# A nanobody against a phosphate-binding protein from Undibacterium

The surface this nanobody covers is a patchwork of helices and loops, where leucines, alanines and a tyrosine lie among several arginines. It belongs to a phosphate ABC transporter substrate-binding protein from Undibacterium. All structures and effects on binding described here are computed, not measured.

Target sequence: MATIKTSYAVLLLVLSLSSNVCAYGQSSIAVVVNEKSEITSLSREELAAVYLGNLSSKVGTRELKPVDMEESETRDKFYQNLLGRSRNQMHAYWSRLVFTNRARPPKEYREEIIVDTLLANTSAIAYLPQSQVKPGMRVLLVIN

Starting nanobody: EVQLVESGGGLVQAGGSLRLSCVASGILLSNLFLAWYRQPPGNERDWVATIVTEIKLYADSVKGRFTVSRDNAKNTLYLQMNSLEPEDTATYYCWDEDNDIWGQGTLVTVSS

Residues are numbered sequentially along each chain, without an antibody numbering scheme. Each mutant is made from and compared with the reference, the best design so far, which at first is the starting nanobody.

## 1. L57G and E97Q

True or false: together, L57G and E97Q change binding very little. False; predicted binding deteriorates sharply.

In the reference, Leu57 of CDR2 rests against the target's Glu45, Ala49 and Leu55. Glu97 of CDR3 lies against the target's Tyr93 and makes a salt bridge and a backbone hydrogen bond with its Arg96. The swaps remove a hydrophobic side chain and a charge, and the mutant has no reliable bound position. Neither can be blamed alone.

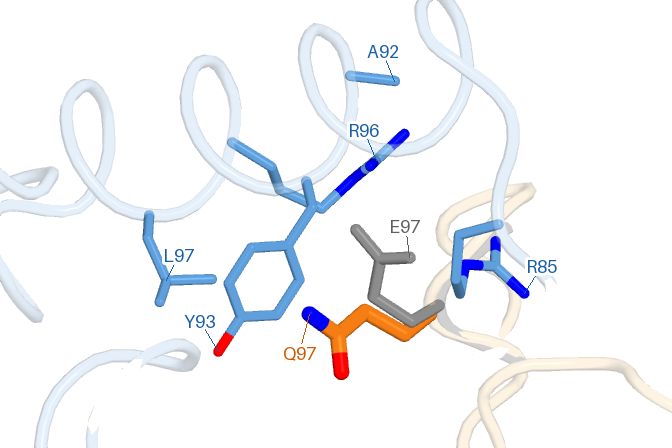
E97Q, laid onto the reference pose near the target's Arg85, Tyr93 and Arg96, with the old side chain gray, the new one orange and target residues blue. The close-ups each come from a single predicted structure, whose polar contacts are dashed; the text follows the consensus of the predictions, so the two can differ.

## 2. L57V

If L57V were made, would you call the result a stronger or weaker binder? Much weaker, according to the prediction.

Valine is still hydrophobic, but a carbon shorter. It may fail to reach across the target's Glu45, Ala49 and Leu55 as leucine does, though no dependable pose emerges to show this.

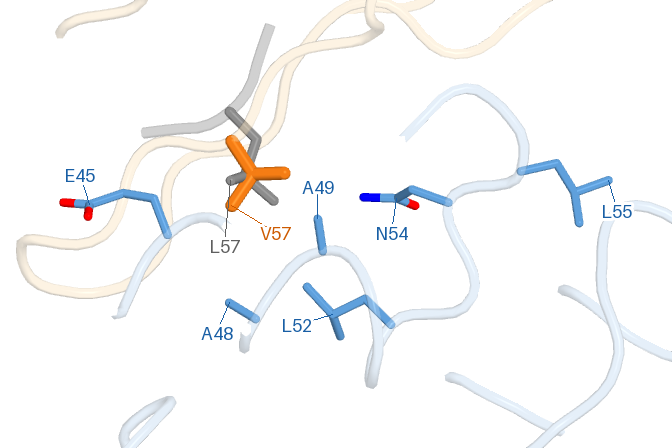
L57V beside the target's Glu45, Ala49 and Leu55.

## 3. F33L

Suppose F33L were introduced into the binder. What would happen to its binding? It is predicted to improve.

Phe33 of CDR1 contacts the target's Leu52, Arg85 and Tyr93. Leucine keeps Arg85 and Tyr93 but gives up Leu52, and the binder's Asp60 leaves the target's Ser57. Lost contacts do not explain a gain; perhaps the smaller, more flexible side chain settles more easily here. This mutant becomes the reference.

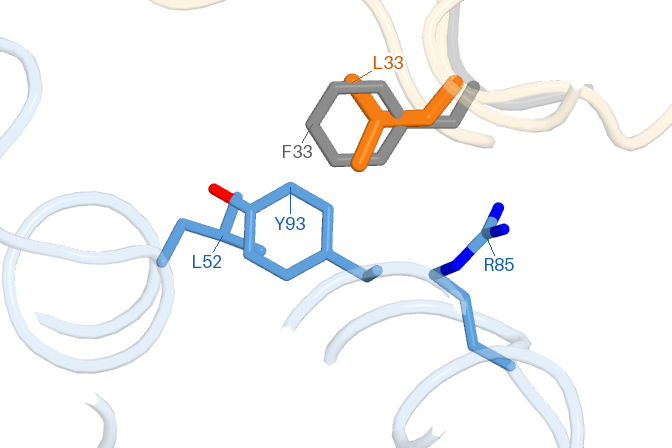
F33L among the target's Leu52, Arg85 and Tyr93.

## 4. V52F

Does V52F do anything to binding at all? Yes, it is predicted to weaken it greatly.

Val52 of CDR2 nestles against the target's Leu83 and Arg85. With phenylalanine, no convincing complex forms, which suggests that a space suited to valine cannot take a ring.

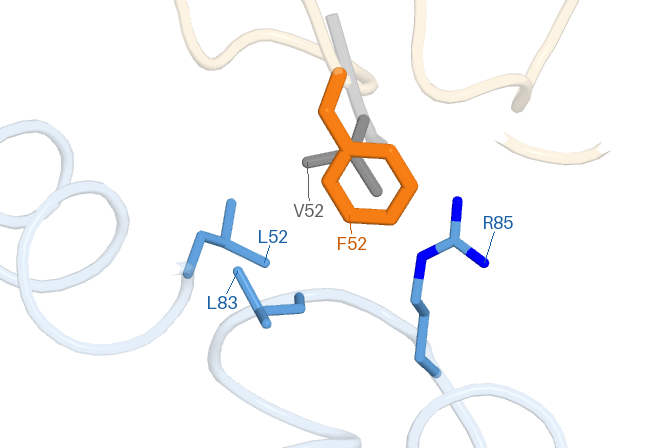
V52F next to the target's Leu52, Leu83 and Arg85.

## 5. N99D

How is the thermodynamic favourability of binding affected by N99D? It is expected to drop steeply.

Asn99 of CDR3 only grazes the target's Arg96. An acid might seem a natural partner, yet the mutant's placement becomes uncertain. So slight a contact does not explain this. Possibly another charge within the binder's acidic run of Asp96, Glu97, Asp98 and Asp100 distorts the loop.

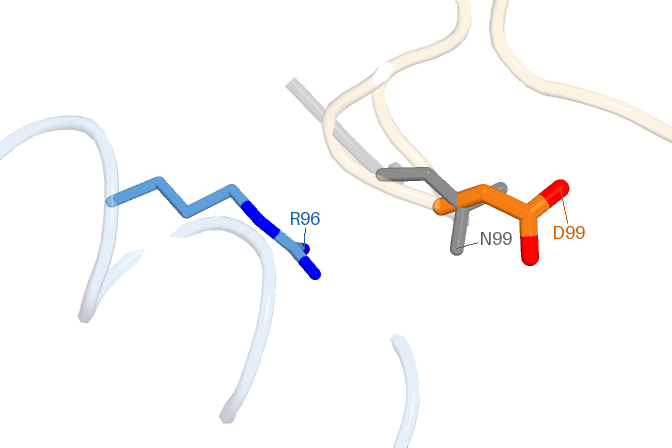
N99D near the target's Arg96.

## 6. E97D

Does E97D weaken binding? Yes, it is predicted to.

In the current reference, Glu97 lies against the target's Tyr93 and forms a backbone hydrogen bond with its Arg96. Aspartate keeps these and adds salt bridges to the target's Arg85 and Arg96, but the binder's neighbouring Asp98 loses its own backbone hydrogen bond with Arg96. The new charge pairs may not repay that loss and the cost of stripping water from the acid.

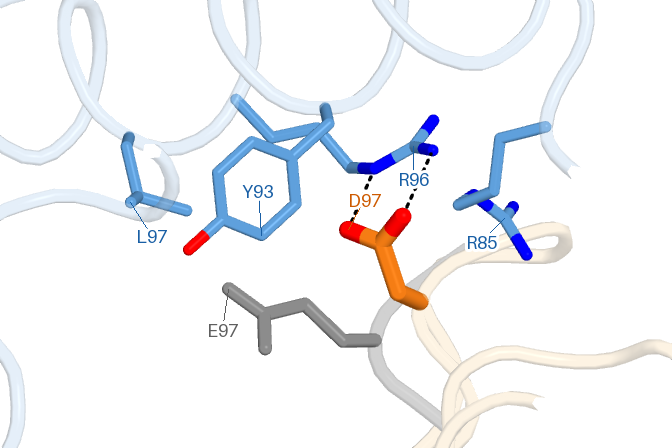
E97D with the target's Arg85, Tyr93 and Arg96.

## 7. K56V and L57N

True or false: the pair K56V and L57N leaves binding much as it is. False; computed binding falls a long way.

In CDR2, Lys56 just brushes the target's Glu45, while Leu57 sits against Glu45 and Ala49. The mutant cannot be placed with confidence. A polar asparagine plausibly suits this patch poorly, but losing a positive charge near Glu45 could also contribute.

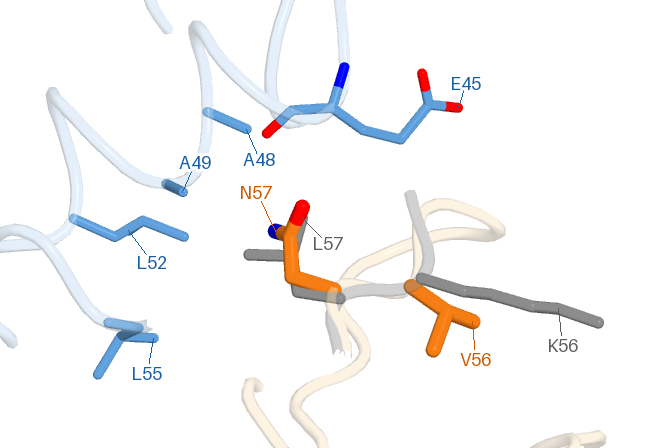
L57N and K56V, laid onto the reference pose near the target's Glu45, Ala48 and Ala49.

## 8. E97D and N99D

With both E97D and N99D, would you call the result a stronger or weaker binder? Far weaker, as modelled.

The reference uses Glu97 against the target's Tyr93 and Arg96, with Asn99 at the fringe of Arg96. No trustworthy pose remains after the swaps. Each is unfavourable alone, and neither rescues the other.

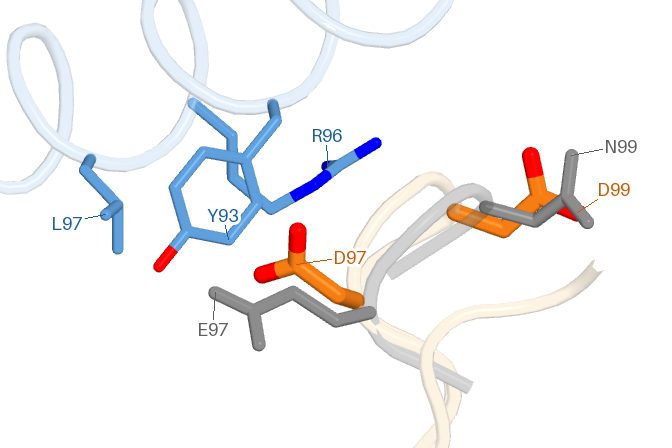
E97D and N99D, laid onto the reference pose beside the target's Tyr93, Arg96 and Leu97.

## 9. L32N and L57I

Suppose L32N and L57I were introduced together. What would happen to binding? It would likely improve, the prediction says.

Position 32 in CDR1 only skims the target's Arg85, before and after. Ile57 keeps leucine's contacts with the target's Glu45 and Ala49 and adds Asn54. In the binder's framework, Trp47 trades the target's Leu55 for Asn54, while Tyr37 and Asp60 gain the target's Arg102 and Ser56, respectively. The binder's Asp98 loses its backbone hydrogen bond with Arg96.

Isoleucine may fit more closely while staying hydrophobic, but the credit cannot be divided between the swaps. Both pass into the new reference.

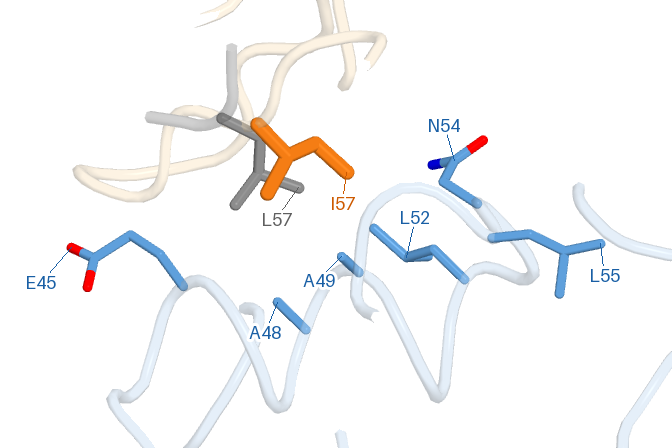
L57I beside the target's Glu45, Ala49 and Asn54.

## 10. L33Y

Does L33Y do anything to binding at all? Yes, it causes a large predicted loss.

Leu33 fits against the target's Arg85 and Tyr93, whereas the tyrosine mutant finds no reliable pose. Phenylalanine is tolerated here, though less favoured than leucine, so the ring's added hydroxyl probably brings too much length or polarity.

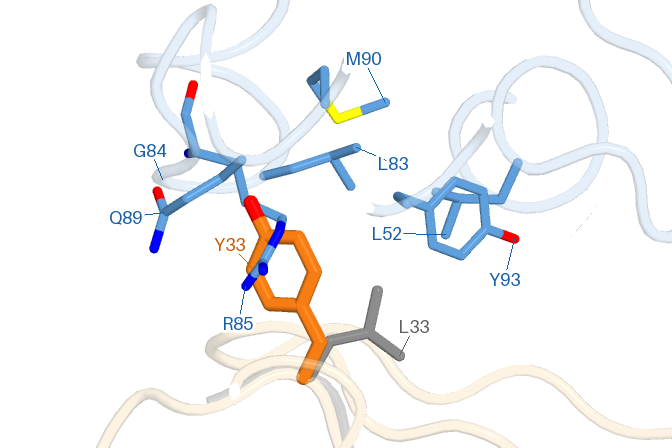
L33Y, laid onto the reference pose among the target's Leu52, Arg85, Met90 and Tyr93.

## 11. I57T

How does I57T affect the thermodynamic favourability of binding? It goes down markedly in the model.

Ile57 touches the target's Glu45, Ala49 and Asn54. Threonine keeps Ala49 and Asn54, picks up Ala48 and hydrogen-bonds to Asn54, but loses Glu45. Together with the valine result, this suggests that a short side chain covers too little of the patch, and a hydrogen bond does not compensate.

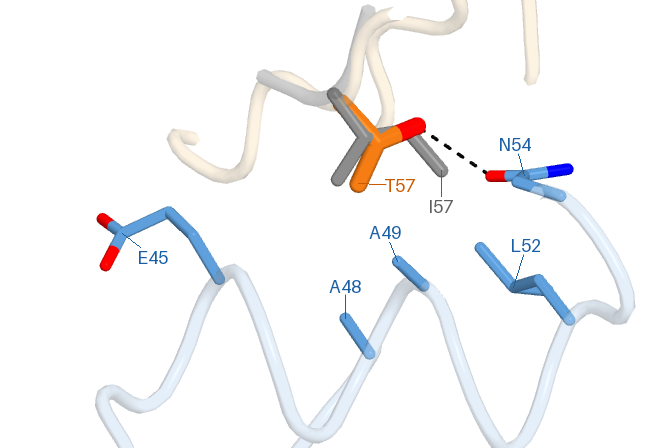
I57T with the target's Glu45, Ala48, Ala49 and Asn54.

## 12. E97N

Does E97N weaken binding? No, it is predicted to strengthen it.

In this reference, Glu97 forms salt bridges with the target's Arg85 and Arg96, hydrogen-bonds to the backbone of its Tyr93, and presses against Tyr93 and Arg96. Asparagine retains only the Tyr93 packing and the existing backbone hydrogen bond with Arg96. The binder's Asp98 regains its backbone bond with Arg96, while its Tyr37 lets go of the target's Arg102.

Since the similarly sized aspartate fares worse than glutamate, a compact, neutral residue may relieve charge crowding in CDR3. This mutant becomes the reference.

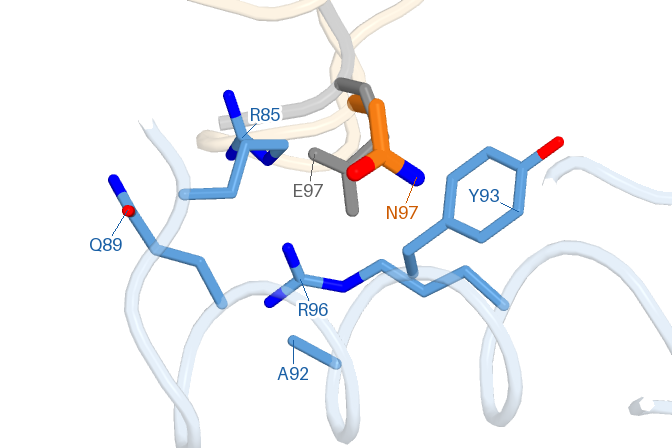
E97N near the target's Arg85, Tyr93 and Arg96.

## 13. L29I and A59M

True or false: L29I with A59M changes binding very little. True, as far as the prediction goes.

Position 29 in CDR1 makes no lasting contact with either side chain. Ala59 of CDR2 lightly touches the target's Ser56, and methionine has no steady partner. The binder's Asn31 gains a backbone hydrogen bond with the target's Arg85, without evident benefit. Both swaps seem too peripheral to matter, and neither is kept.

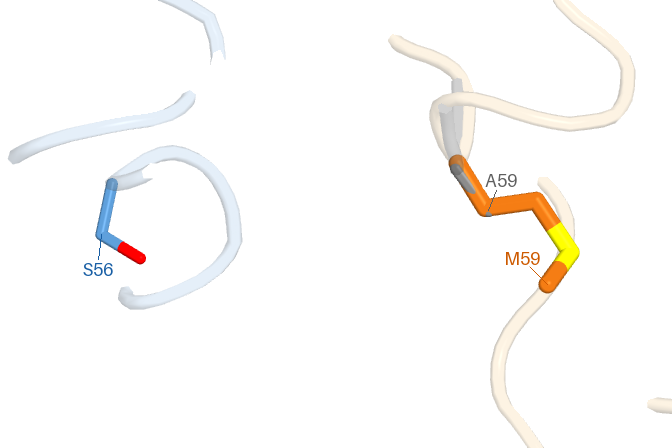
A59M near the target's Ser56.

## 14. N31Q and N97W

If N31Q and N97W were made, would the binder be stronger or weaker? It is expected to be much weaker.

Asn31 of CDR1 grazes the target's Arg85, and glutamine forms a backbone hydrogen bond there. Trp97 keeps asparagine's contacts and also spreads onto the target's Arg96 and Leu97. However, the binder's Ile55 loses the target's Ala48 and Leu82, and its Asp98 loses a hydrogen bond to the target's Gln89. The bulky ring may prise other contacts apart, though neither swap is tested alone.

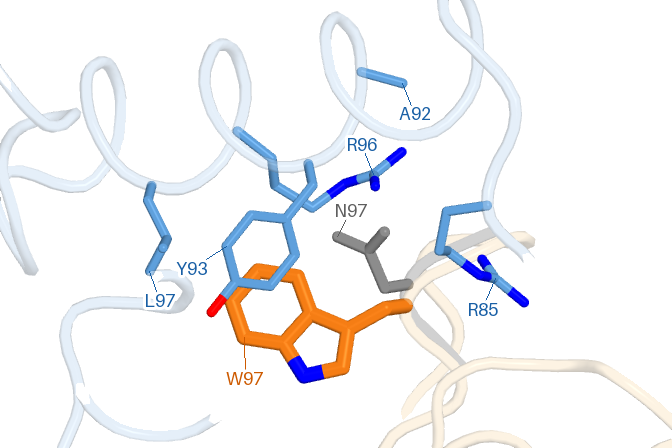
N97W beside the target's Tyr93, Arg96 and Leu97.

## 15. I57Y

Suppose I57Y were introduced. What would happen to binding? It would probably weaken severely, by the computed result.

Ile57 lies against the target's Glu45 and Ala49, and tyrosine leaves the complex without a dependable arrangement. The ring is presumably too large, so this position appears to limit size in both directions.

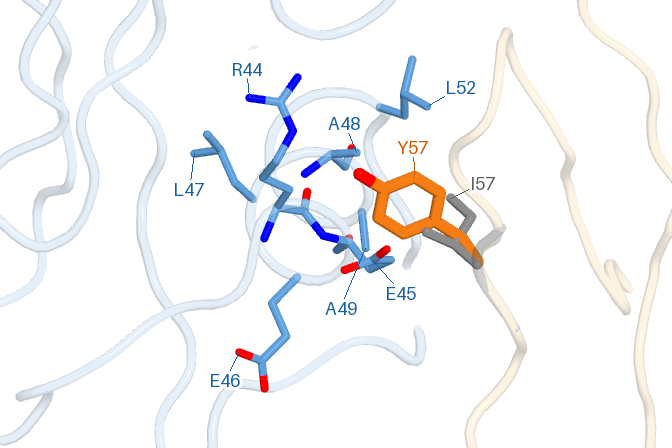
I57Y, laid onto the reference pose by the target's Glu45, Ala48, Ala49 and Leu52.

## 16. T53F

Does T53F do anything to binding at all? Yes, modelled binding becomes far weaker.

Thr53 of CDR2 skims the target's Leu82, Leu83 and Gly84. Phenylalanine settles against Leu83, but the nanobody shifts. Its Val52 leaves the target's Leu83 and Arg85, and its Trp47 moves from the target's Asn54 to Leu97. The binder's Tyr37 and Ile57 gain the target's Thr100 and Leu52, respectively. The ring seems to make room for itself by displacing a better fit.

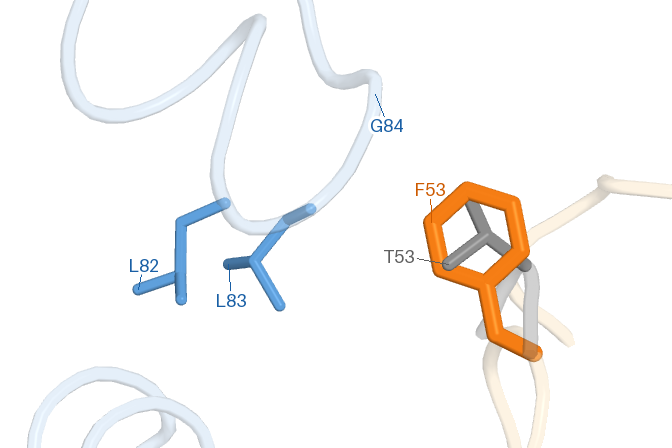
T53F next to the target's Leu82, Leu83 and Gly84.

## What does this target want from a binder?

The best design overall is mutant 12, carrying L32N, F33L, L57I and E97N. Its interface is modelled with confidence, and it is predicted to bind far better than the starting nanobody.

Final sequence: EVQLVESGGGLVQAGGSLRLSCVASGILLSNNLLAWYRQPPGNERDWVATIVTEIKIYADSVKGRFTVSRDNAKNTLYLQMNSLEPEDTATYYCWDNDNDIWGQGTLVTVSS

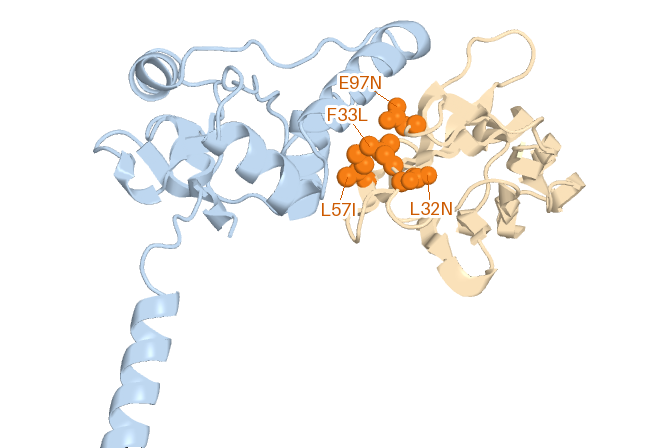
The whole final complex, with the target pale blue, the binder pale orange and side chains that differ from the start as orange spheres.

The predictions favour closely fitted aliphatic side chains in CDR1 and CDR2: Leu33 against the target's Arg85 and Tyr93, Val52 against its Leu83 and Arg85, and isoleucine or leucine at 57 against its Glu45 and Ala49. In CDR3 they favour a compact, neutral Asn97, which meets the target's Tyr93 and Arg96.

Unvaried binder residues complete the modelled interface. Asp98 pairs with the target's Arg85 and hydrogen-bonds to its Gln89 and Arg96, while Trp95 and Asp100 flank that same Arg96. Ile55 covers the target's Glu45, Ala48 and Leu82. From the framework, Glu44, Trp47, Asp60 and Trp102 meet the target's Arg102, Asn54, Ser56 and Thr100, respectively.

The predictions argue against aromatic rings at binder positions 33, 52, 53 and 57, short or polar residues at 57, and aspartate at 97 or 99. Despite the target's many arginines, they favour a close fit over additional negative charge.